# Minibinder variants against a PilZ domain-containing protein

A phenylalanine, one of a pair on the same strand, marked the modelled binding site on this PilZ domain-containing protein from Alphaproteobacteria. Acidic residues lay beside it, and a nearby loop offered both nonpolar side chains and exposed backbone.

Target sequence: MVSEGVRTVLSSMRKHNRRTMVQPAVLGIGSFDFECTAYDVSLGGIRIKADLPVERNASVYVQMRHRLRQNAKVVWAADGFMGLRFIDPPEKVKMGLGSLSNGLN

Starting minibinder, 80 residues: MITYEEFKKSRVLRNMRRRLRKALREDGSAEALRRFLATIGAAFLAEGFELFKRYLRENYEELAELMTFGEEEFLEIVAA

Predicted starting complex, target first:
């Protein structure tokens, strides 16, 4: 049986696993969407290539084909890539990603 | 740091121009241009946004067919 202290340490090290892909997507800024490409996704975030000079902490959404919008914040940007952190609850993220969330936790 | 000449050849400008043209095709009014620039300006790094506005000031003619208003008002909006 794992002690409470060990379980706490293990849970603090927990990360969402990621799925590698190459998928068309749109990056939304306000009411304006920009074409981009998604490269990997987790329940916590997504990495895209959009070639736009967006500030960190900008509020955006990302949407892949036939899926729901995911609200996010820009965490980093470099070389045309952006790392986005989802701000929606994990269950909403799973619903919006559909089959792309299979195997993600 | 990107120069203006590098910006003009960049995928960044290509993406921005394409999206602006799409927006103006849907609504060519001065209000639509103001809304686009305000939205993008709030989200973009200032340097990149200023390069884009400079491009617009120099290239009204490439957008004119999509707008319901003239060059004088266009330049006023972009200068703001």

Every structure and binding outcome here came from computation, with no experimental measurement behind it.

The binder met the target with helix 2, helix 3 and the loop that followed. Each mutant was built from and compared with the parent, meaning the best design up to that point, beginning with the starting sequence.

## 1. F36W

Phe36, in binder helix 3, rested against target Phe32. Engineered into the parent, F36W was predicted to loosen binding greatly. The mutant could not be placed reliably on the target, so its contacts were unknown. The larger indole ring may not have fitted the space the phenyl ring occupied. Phe36 stayed.

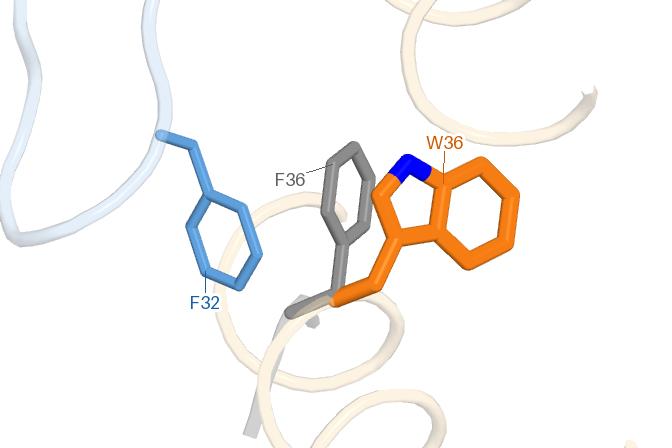
F36W overlaid on the parent's pose near target Phe32, with the old side chain gray, the new one orange and target residues blue. In every panel, a dashed line is a polar contact in that particular model; a bond that most other predictions lack is treated as absent in the text.

## 2. F44H

Phe44, in the binder loop, touched target Leu52, Pro53 and Val54. In terms of predicted binding, F44H was a large step backward, and it was dropped. No dependable model of the complex emerged. Histidine is smaller and more polar than phenylalanine, and probably suited these nonpolar neighbours poorly.

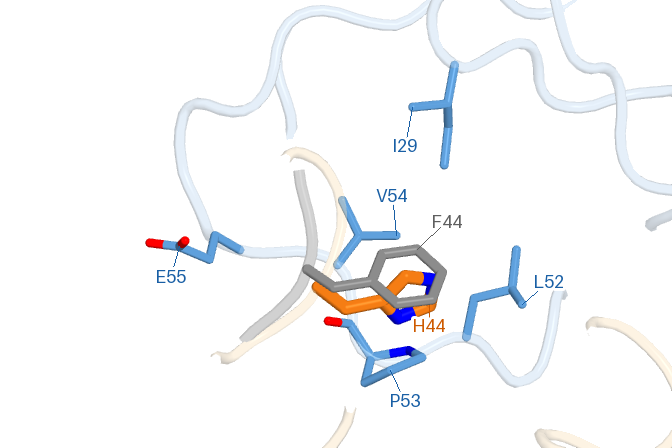
F44H overlaid on the parent's pose, with target Ile29 and Leu52 through Glu55.

## 3. N15L

Asn15, in binder helix 2, formed a hydrogen bond to the backbone of target Ala50. With N15L, the binder was expected to bind far less readily, so the parent stood. The mutant's position on the target was uncertain. Leucine is close to asparagine in size, but its side chain cannot form hydrogen bonds, which may have contributed.

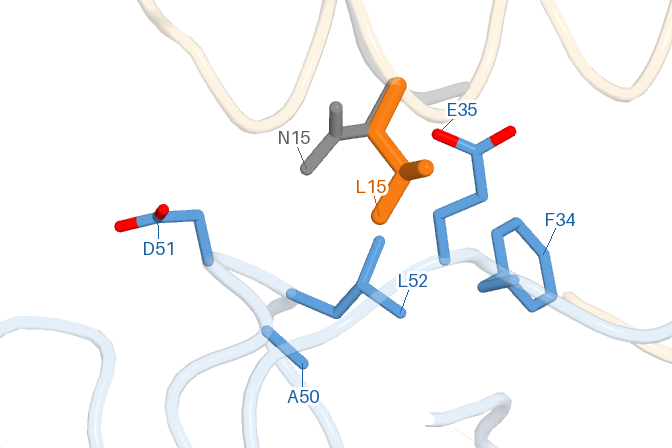
N15L overlaid on the parent's pose, near target Phe34, Ala50 and Leu52.

## 4. N15A

N15A cut binder Asn15, the partner of the target Ala50 backbone, down to a methyl group. By the computation, it likely disfavored complex formation by a wide margin, and it was discarded. No trustworthy bound structure was obtained. Alanine favors helices, but that presumably could not repay the loss of the amide and its reach.

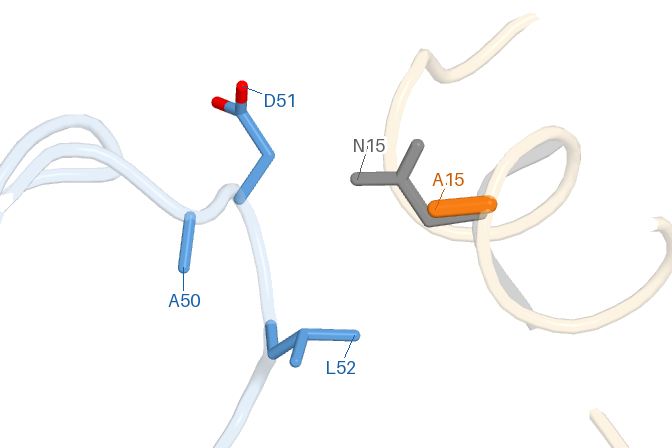
N15A overlaid on the parent's pose, with target Ala50, Asp51 and Leu52.

## 5. R11N

Arg11, in binder helix 2, lay against target Asp51 and close to the like charge of target Lys49. The predicted affinity conferred by R11N trailed far behind the parent's, and Arg11 was kept. The mutant had no well-defined placement. Any relief from repulsion may have been outweighed by losing a long, positive side chain beside the acidic Asp51.

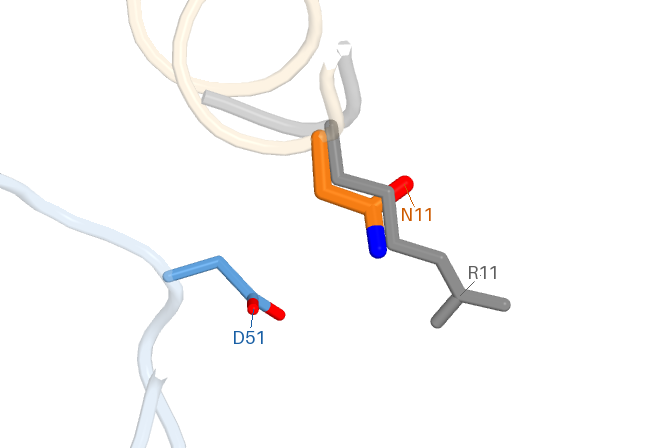
R11N overlaid on the parent's pose, beside target Asp51.

## 6. T39G

Thr39, in binder helix 3, contacted target Ile29 and Phe32. Introducing T39G loosened modelled binding sharply, and the parent was retained. The resulting arrangement was too uncertain to interpret. Glycine has no side chain to cover those nonpolar residues and tends to destabilize helices, so either effect could have been responsible.

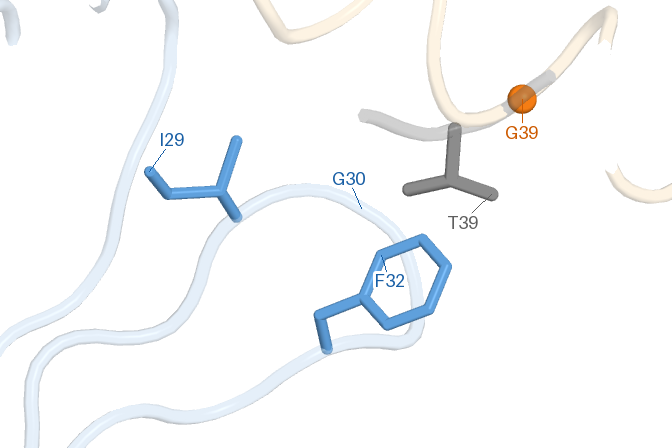
T39G with target Ile29, Gly30 and Phe32.

## 7. R35Q

Arg35, in binder helix 3, only grazed target Phe32. For predicted binding, R35Q was neither a clear gain nor a clear loss, and it was not carried forward. Glutamine made similarly faint contact. Elsewhere, binder Arg11 gained a salt bridge to target Asp51, and binder Val12 came against the same residue, without evident benefit.

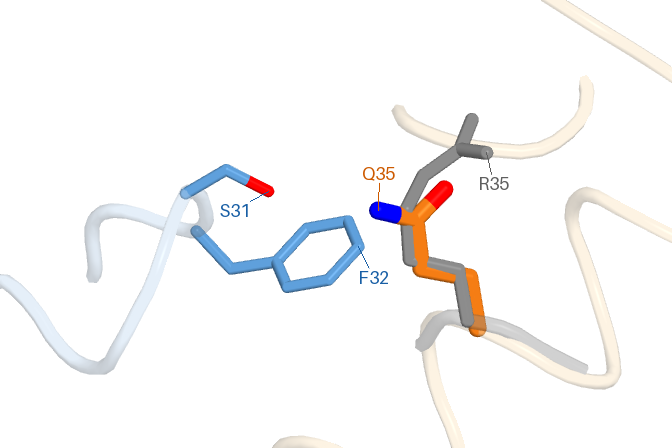
R35Q beside target Ser31 and Phe32.

## 8. N15Q

N15Q kept the amide with which binder Asn15 bonded to the target Ala50 backbone, but set it one methylene farther out. The binder was now predicted to bind much less readily, and Asn15 remained. No reliable complex was available to inspect. An amide alone was apparently insufficient, which suggested that its placement mattered.

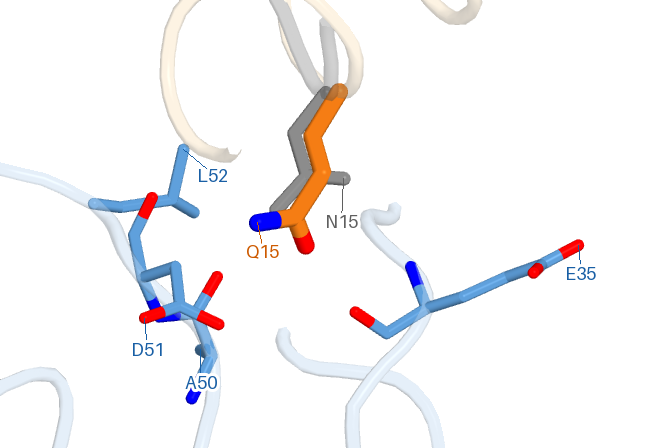
N15Q overlaid on the parent's pose, with target Glu35 and Ala50 through Leu52.

## 9. N15S

N15S put a short hydroxyl side chain where binder Asn15 had reached the backbone of target Ala50. The modelling indicated that it strongly disfavored complex formation, leaving the parent unchanged. How the mutant would sit was unresolved. Serine can form hydrogen bonds, but may have been too short to span this gap.

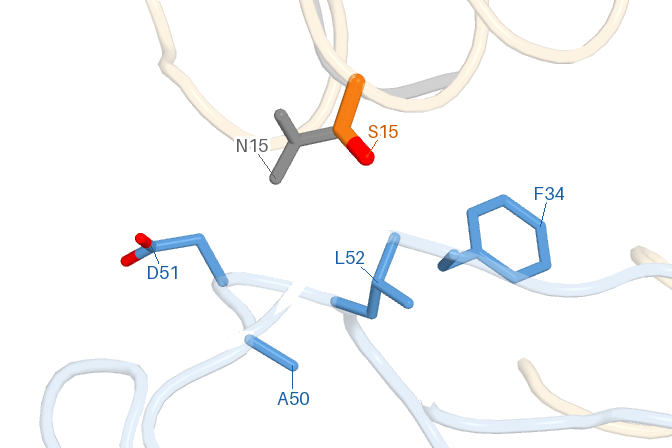
N15S overlaid on the parent's pose, with target Phe34 and Ala50 through Leu52.

## 10. R19S

Arg19, in binder helix 2, lay across target Phe32 and Phe34. It also formed a salt bridge with target Asp33 and a hydrogen bond to that residue's backbone. The computed affinity conferred by R19S far exceeded the parent's, and this mutant became the new parent.

Ser19 gave up the salt bridge and the Phe32 contact, but kept the backbone bond and still touched Phe34. Binder Asn15 gained contact with target Phe34 and a hydrogen bond to the backbone of target Glu35, while binder Val12 met target Asp51. Removing the bulky arginine probably let helix 2 settle more snugly along the strand.

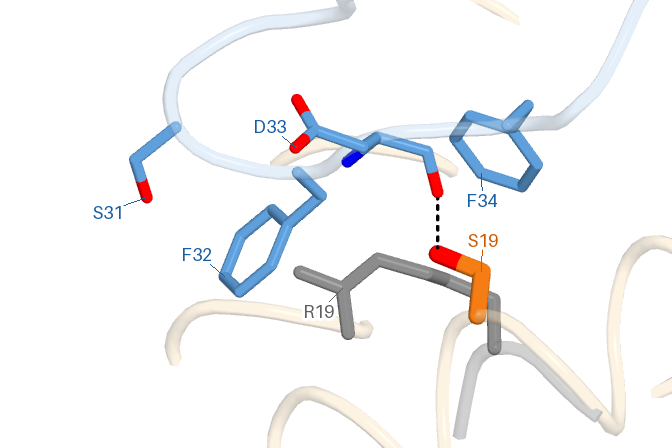
R19S with target Ser31, Phe32, Asp33 and Phe34.

## 11. L45M

Leu45, in the binder loop, touched target Pro53 and Glu55 and shared a backbone-to-backbone hydrogen bond with Pro53. Built into the parent, L45M roughly preserved predicted binding and was not adopted. Methionine kept all those interactions, although binder Ile40 lost contact with target Phe34. The tolerance plausibly reflected a hydrogen bond that needed no particular side chain.

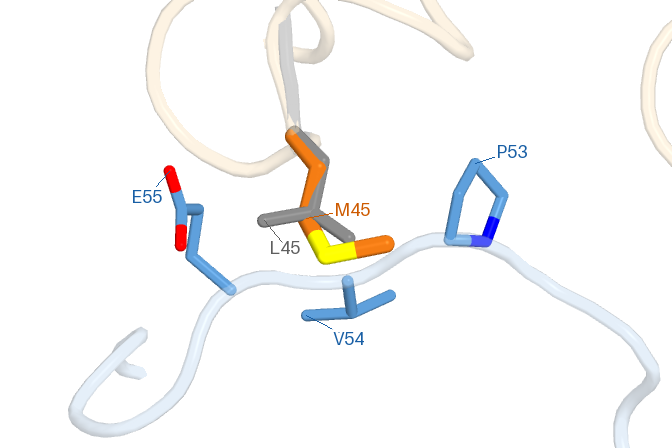
L45M beside target Pro53, Val54 and Glu55.

## 12. L45R

L45R placed a positive charge where binder Leu45 met target Pro53 and Glu55. In terms of modelled binding, it came out about level with the parent, and Leu45 stayed. Arginine retained the existing interactions and added a hydrogen bond to the backbone of target Val54, but no salt bridge to Glu55. Extra packing also appeared elsewhere, including binder Phe36 against target Phe34. The contacts did not explain why these additions brought no gain.

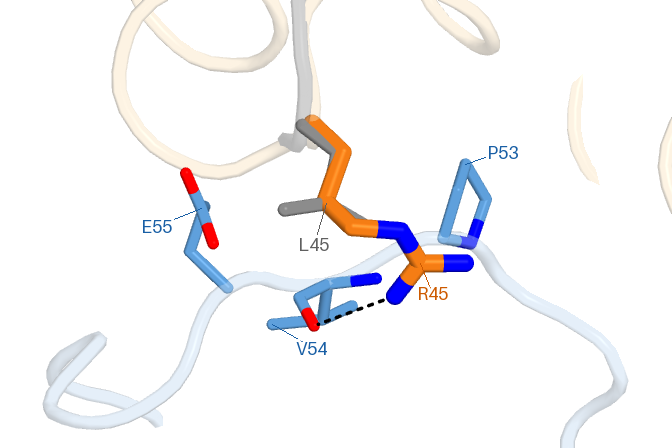
L45R beside target Pro53, Val54 and Glu55.

## 13. N15R

In the Ser19 parent, binder Asn15 touched target Phe34 and Leu52 and bonded to the backbones of target Glu35 and Ala50. Carrying N15R, the binder was expected to bind less readily, and the replacement was rejected. Arginine kept both backbone partners, touched Ala50 and formed a salt bridge with target Asp51, but lost the packing against Phe34 and Leu52. The compact fit of asparagine seemed to be worth more than an added charge pair.

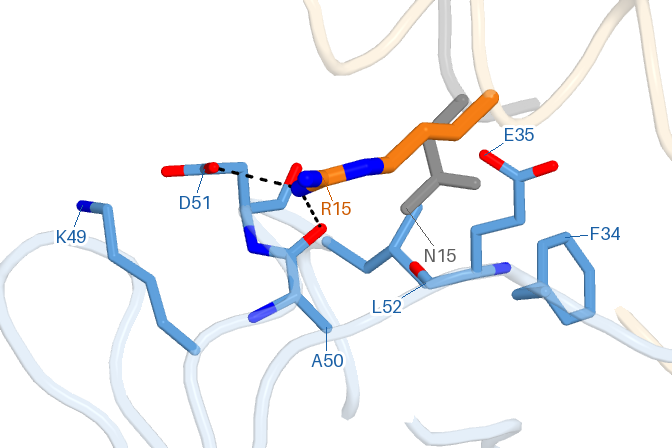
N15R among target Phe34, Glu35 and Lys49 through Leu52.

## 14. S19I

Binder Ser19 bonded to the backbone of target Asp33 and touched target Phe34. S19I was predicted to disfavor complex formation heavily, so serine remained. Isoleucine still contacted Phe34, but the hydrogen bond disappeared. Binder Asn15 also lost its packing against target Phe34 and Leu52 and its bond to target Glu35. As with arginine, bulk at position 19 appeared to disturb the fit one helical turn away.

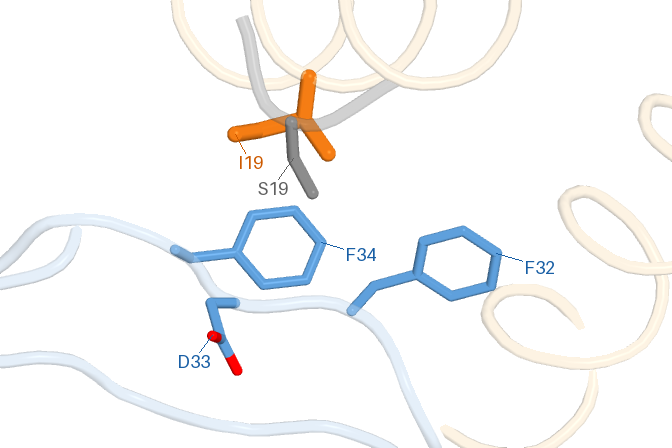
S19I with target Phe32, Asp33 and Phe34.

## 15. V12I

Val12, in binder helix 2, sat against target Asp51 and Pro53. The predicted affinity conferred by V12I about equalled that of the parent, which was retained. Isoleucine touched the same residues, and binder Ala43 picked up a contact with target Ile29. Extra nonpolar bulk apparently offered little against this part of the target loop.

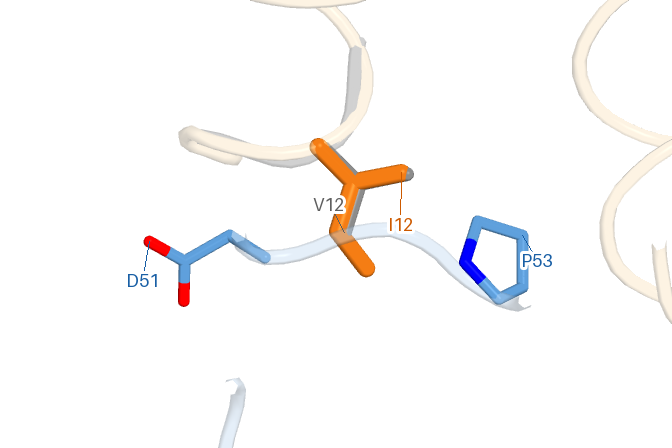
V12I beside target Asp51 and Pro53.

## 16. R35E

In the current parent, binder Arg35 leaned on target Phe32. Engineered into that design, R35E tightened predicted binding and was carried forward with R19S. The new glutamate still contacted Phe32, and binder Phe36 gained contact with target Phe34.

That added contact had also appeared with L45R without benefit, so it was an incomplete explanation. Reversing the charge may have suited the generally acidic site. Neutral glutamine had made little difference here, although it was tested in a different parent.

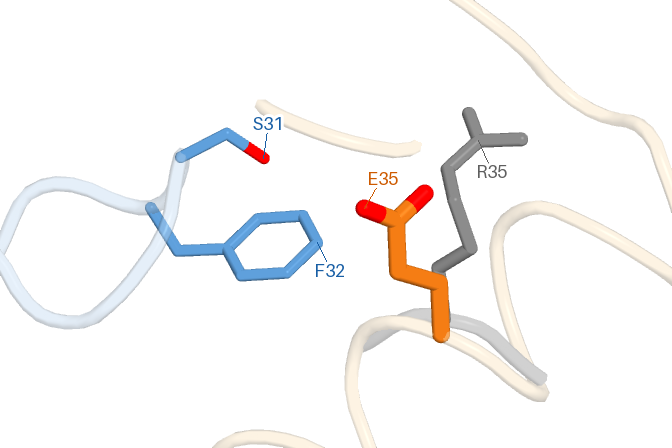
R35E beside target Ser31 and Phe32.

## 17. N15V

Binder Asn15 still touched target Phe34 and Leu52 while linking the backbones of target Glu35 and Ala50. In terms of computed binding, N15V was a step backward and was not kept. Valine preserved the nonpolar contacts but made neither hydrogen bond. Together with N15R, which had kept the bonds and lost that packing, this suggested that the position needed both.

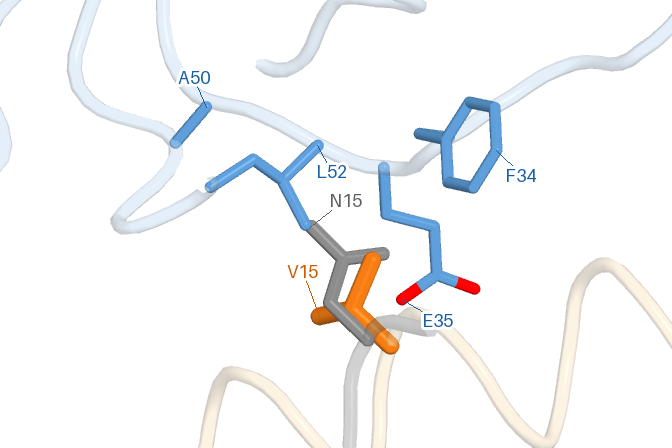
N15V with target Phe34, Glu35, Ala50 and Leu52.

## 18. V12S

In this parent, binder Val12 rested against target Asp51. With V12S, the binder was predicted to bind more readily, and the replacement was adopted. Serine formed a hydrogen bond to the Asp51 backbone, and binder Met16 gained contacts with target Leu52 and Pro53. A small polar side chain probably suited the exposed backbone better than valine or isoleucine, and may have let the next helical turn approach the loop.

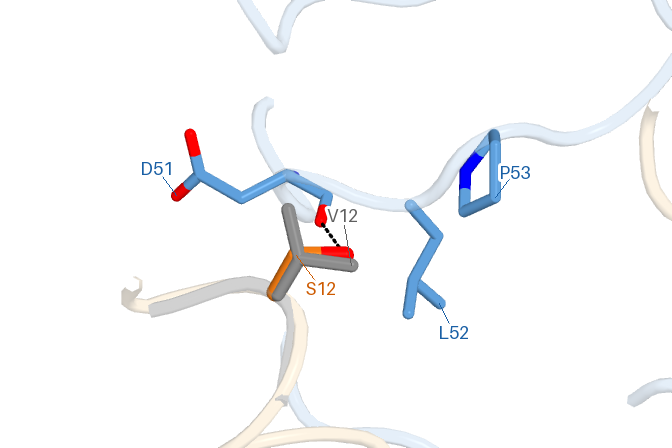
V12S with target Asp51, Leu52 and Pro53.

## The resulting design

The best design combined V12S, R19S and R35E. Its predicted binding was far better than that of the start, and its interface was modelled with confidence.

Final sequence: MITYEEFKKSRSLRNMRRSLRKALREDGSAEALREFLATIGAAFLAEGFELFKRYLRENYEELAELMTFGEEEFLEIVAA

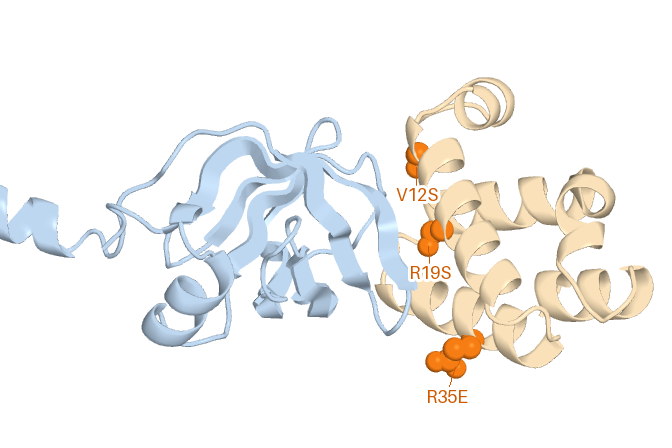
The whole final complex, with the target pale blue, the binder pale orange and the side chains that differ from the start as orange spheres.

## What the target wanted from a binder

Along binder helix 2, the predictions favored compact polar side chains that bonded to the target backbone: Ser12 to target Asp51, Asn15 to target Glu35 and Ala50, and Ser19 to target Asp33. Asn15, which also fitted against target Phe34 and Leu52, outperformed every alternative tried. Binder Arg18 and Lys22 formed salt bridges with target Glu35 and Asp33, respectively, though neither was varied.

On helix 3 and the following loop, the models favored keeping Phe36 against the target's two phenylalanines, Thr39 against target Ile29 and Phe32, and Phe44 against target Phe34, Pro53 and Val54. Binder Ala43 and Leu45 paired with the target loop through their backbones, and position 45 accepted methionine or arginine about as well as leucine. Charge preferences were local, with glutamate favored at binder position 35 and arginine over asparagine at 11.

The predictions argued against bulk at binder position 19, tryptophan at 36, glycine at 39 and histidine at 44. They also argued against pursuing a salt bridge at 15 or 19 at the expense of a close fit to the target.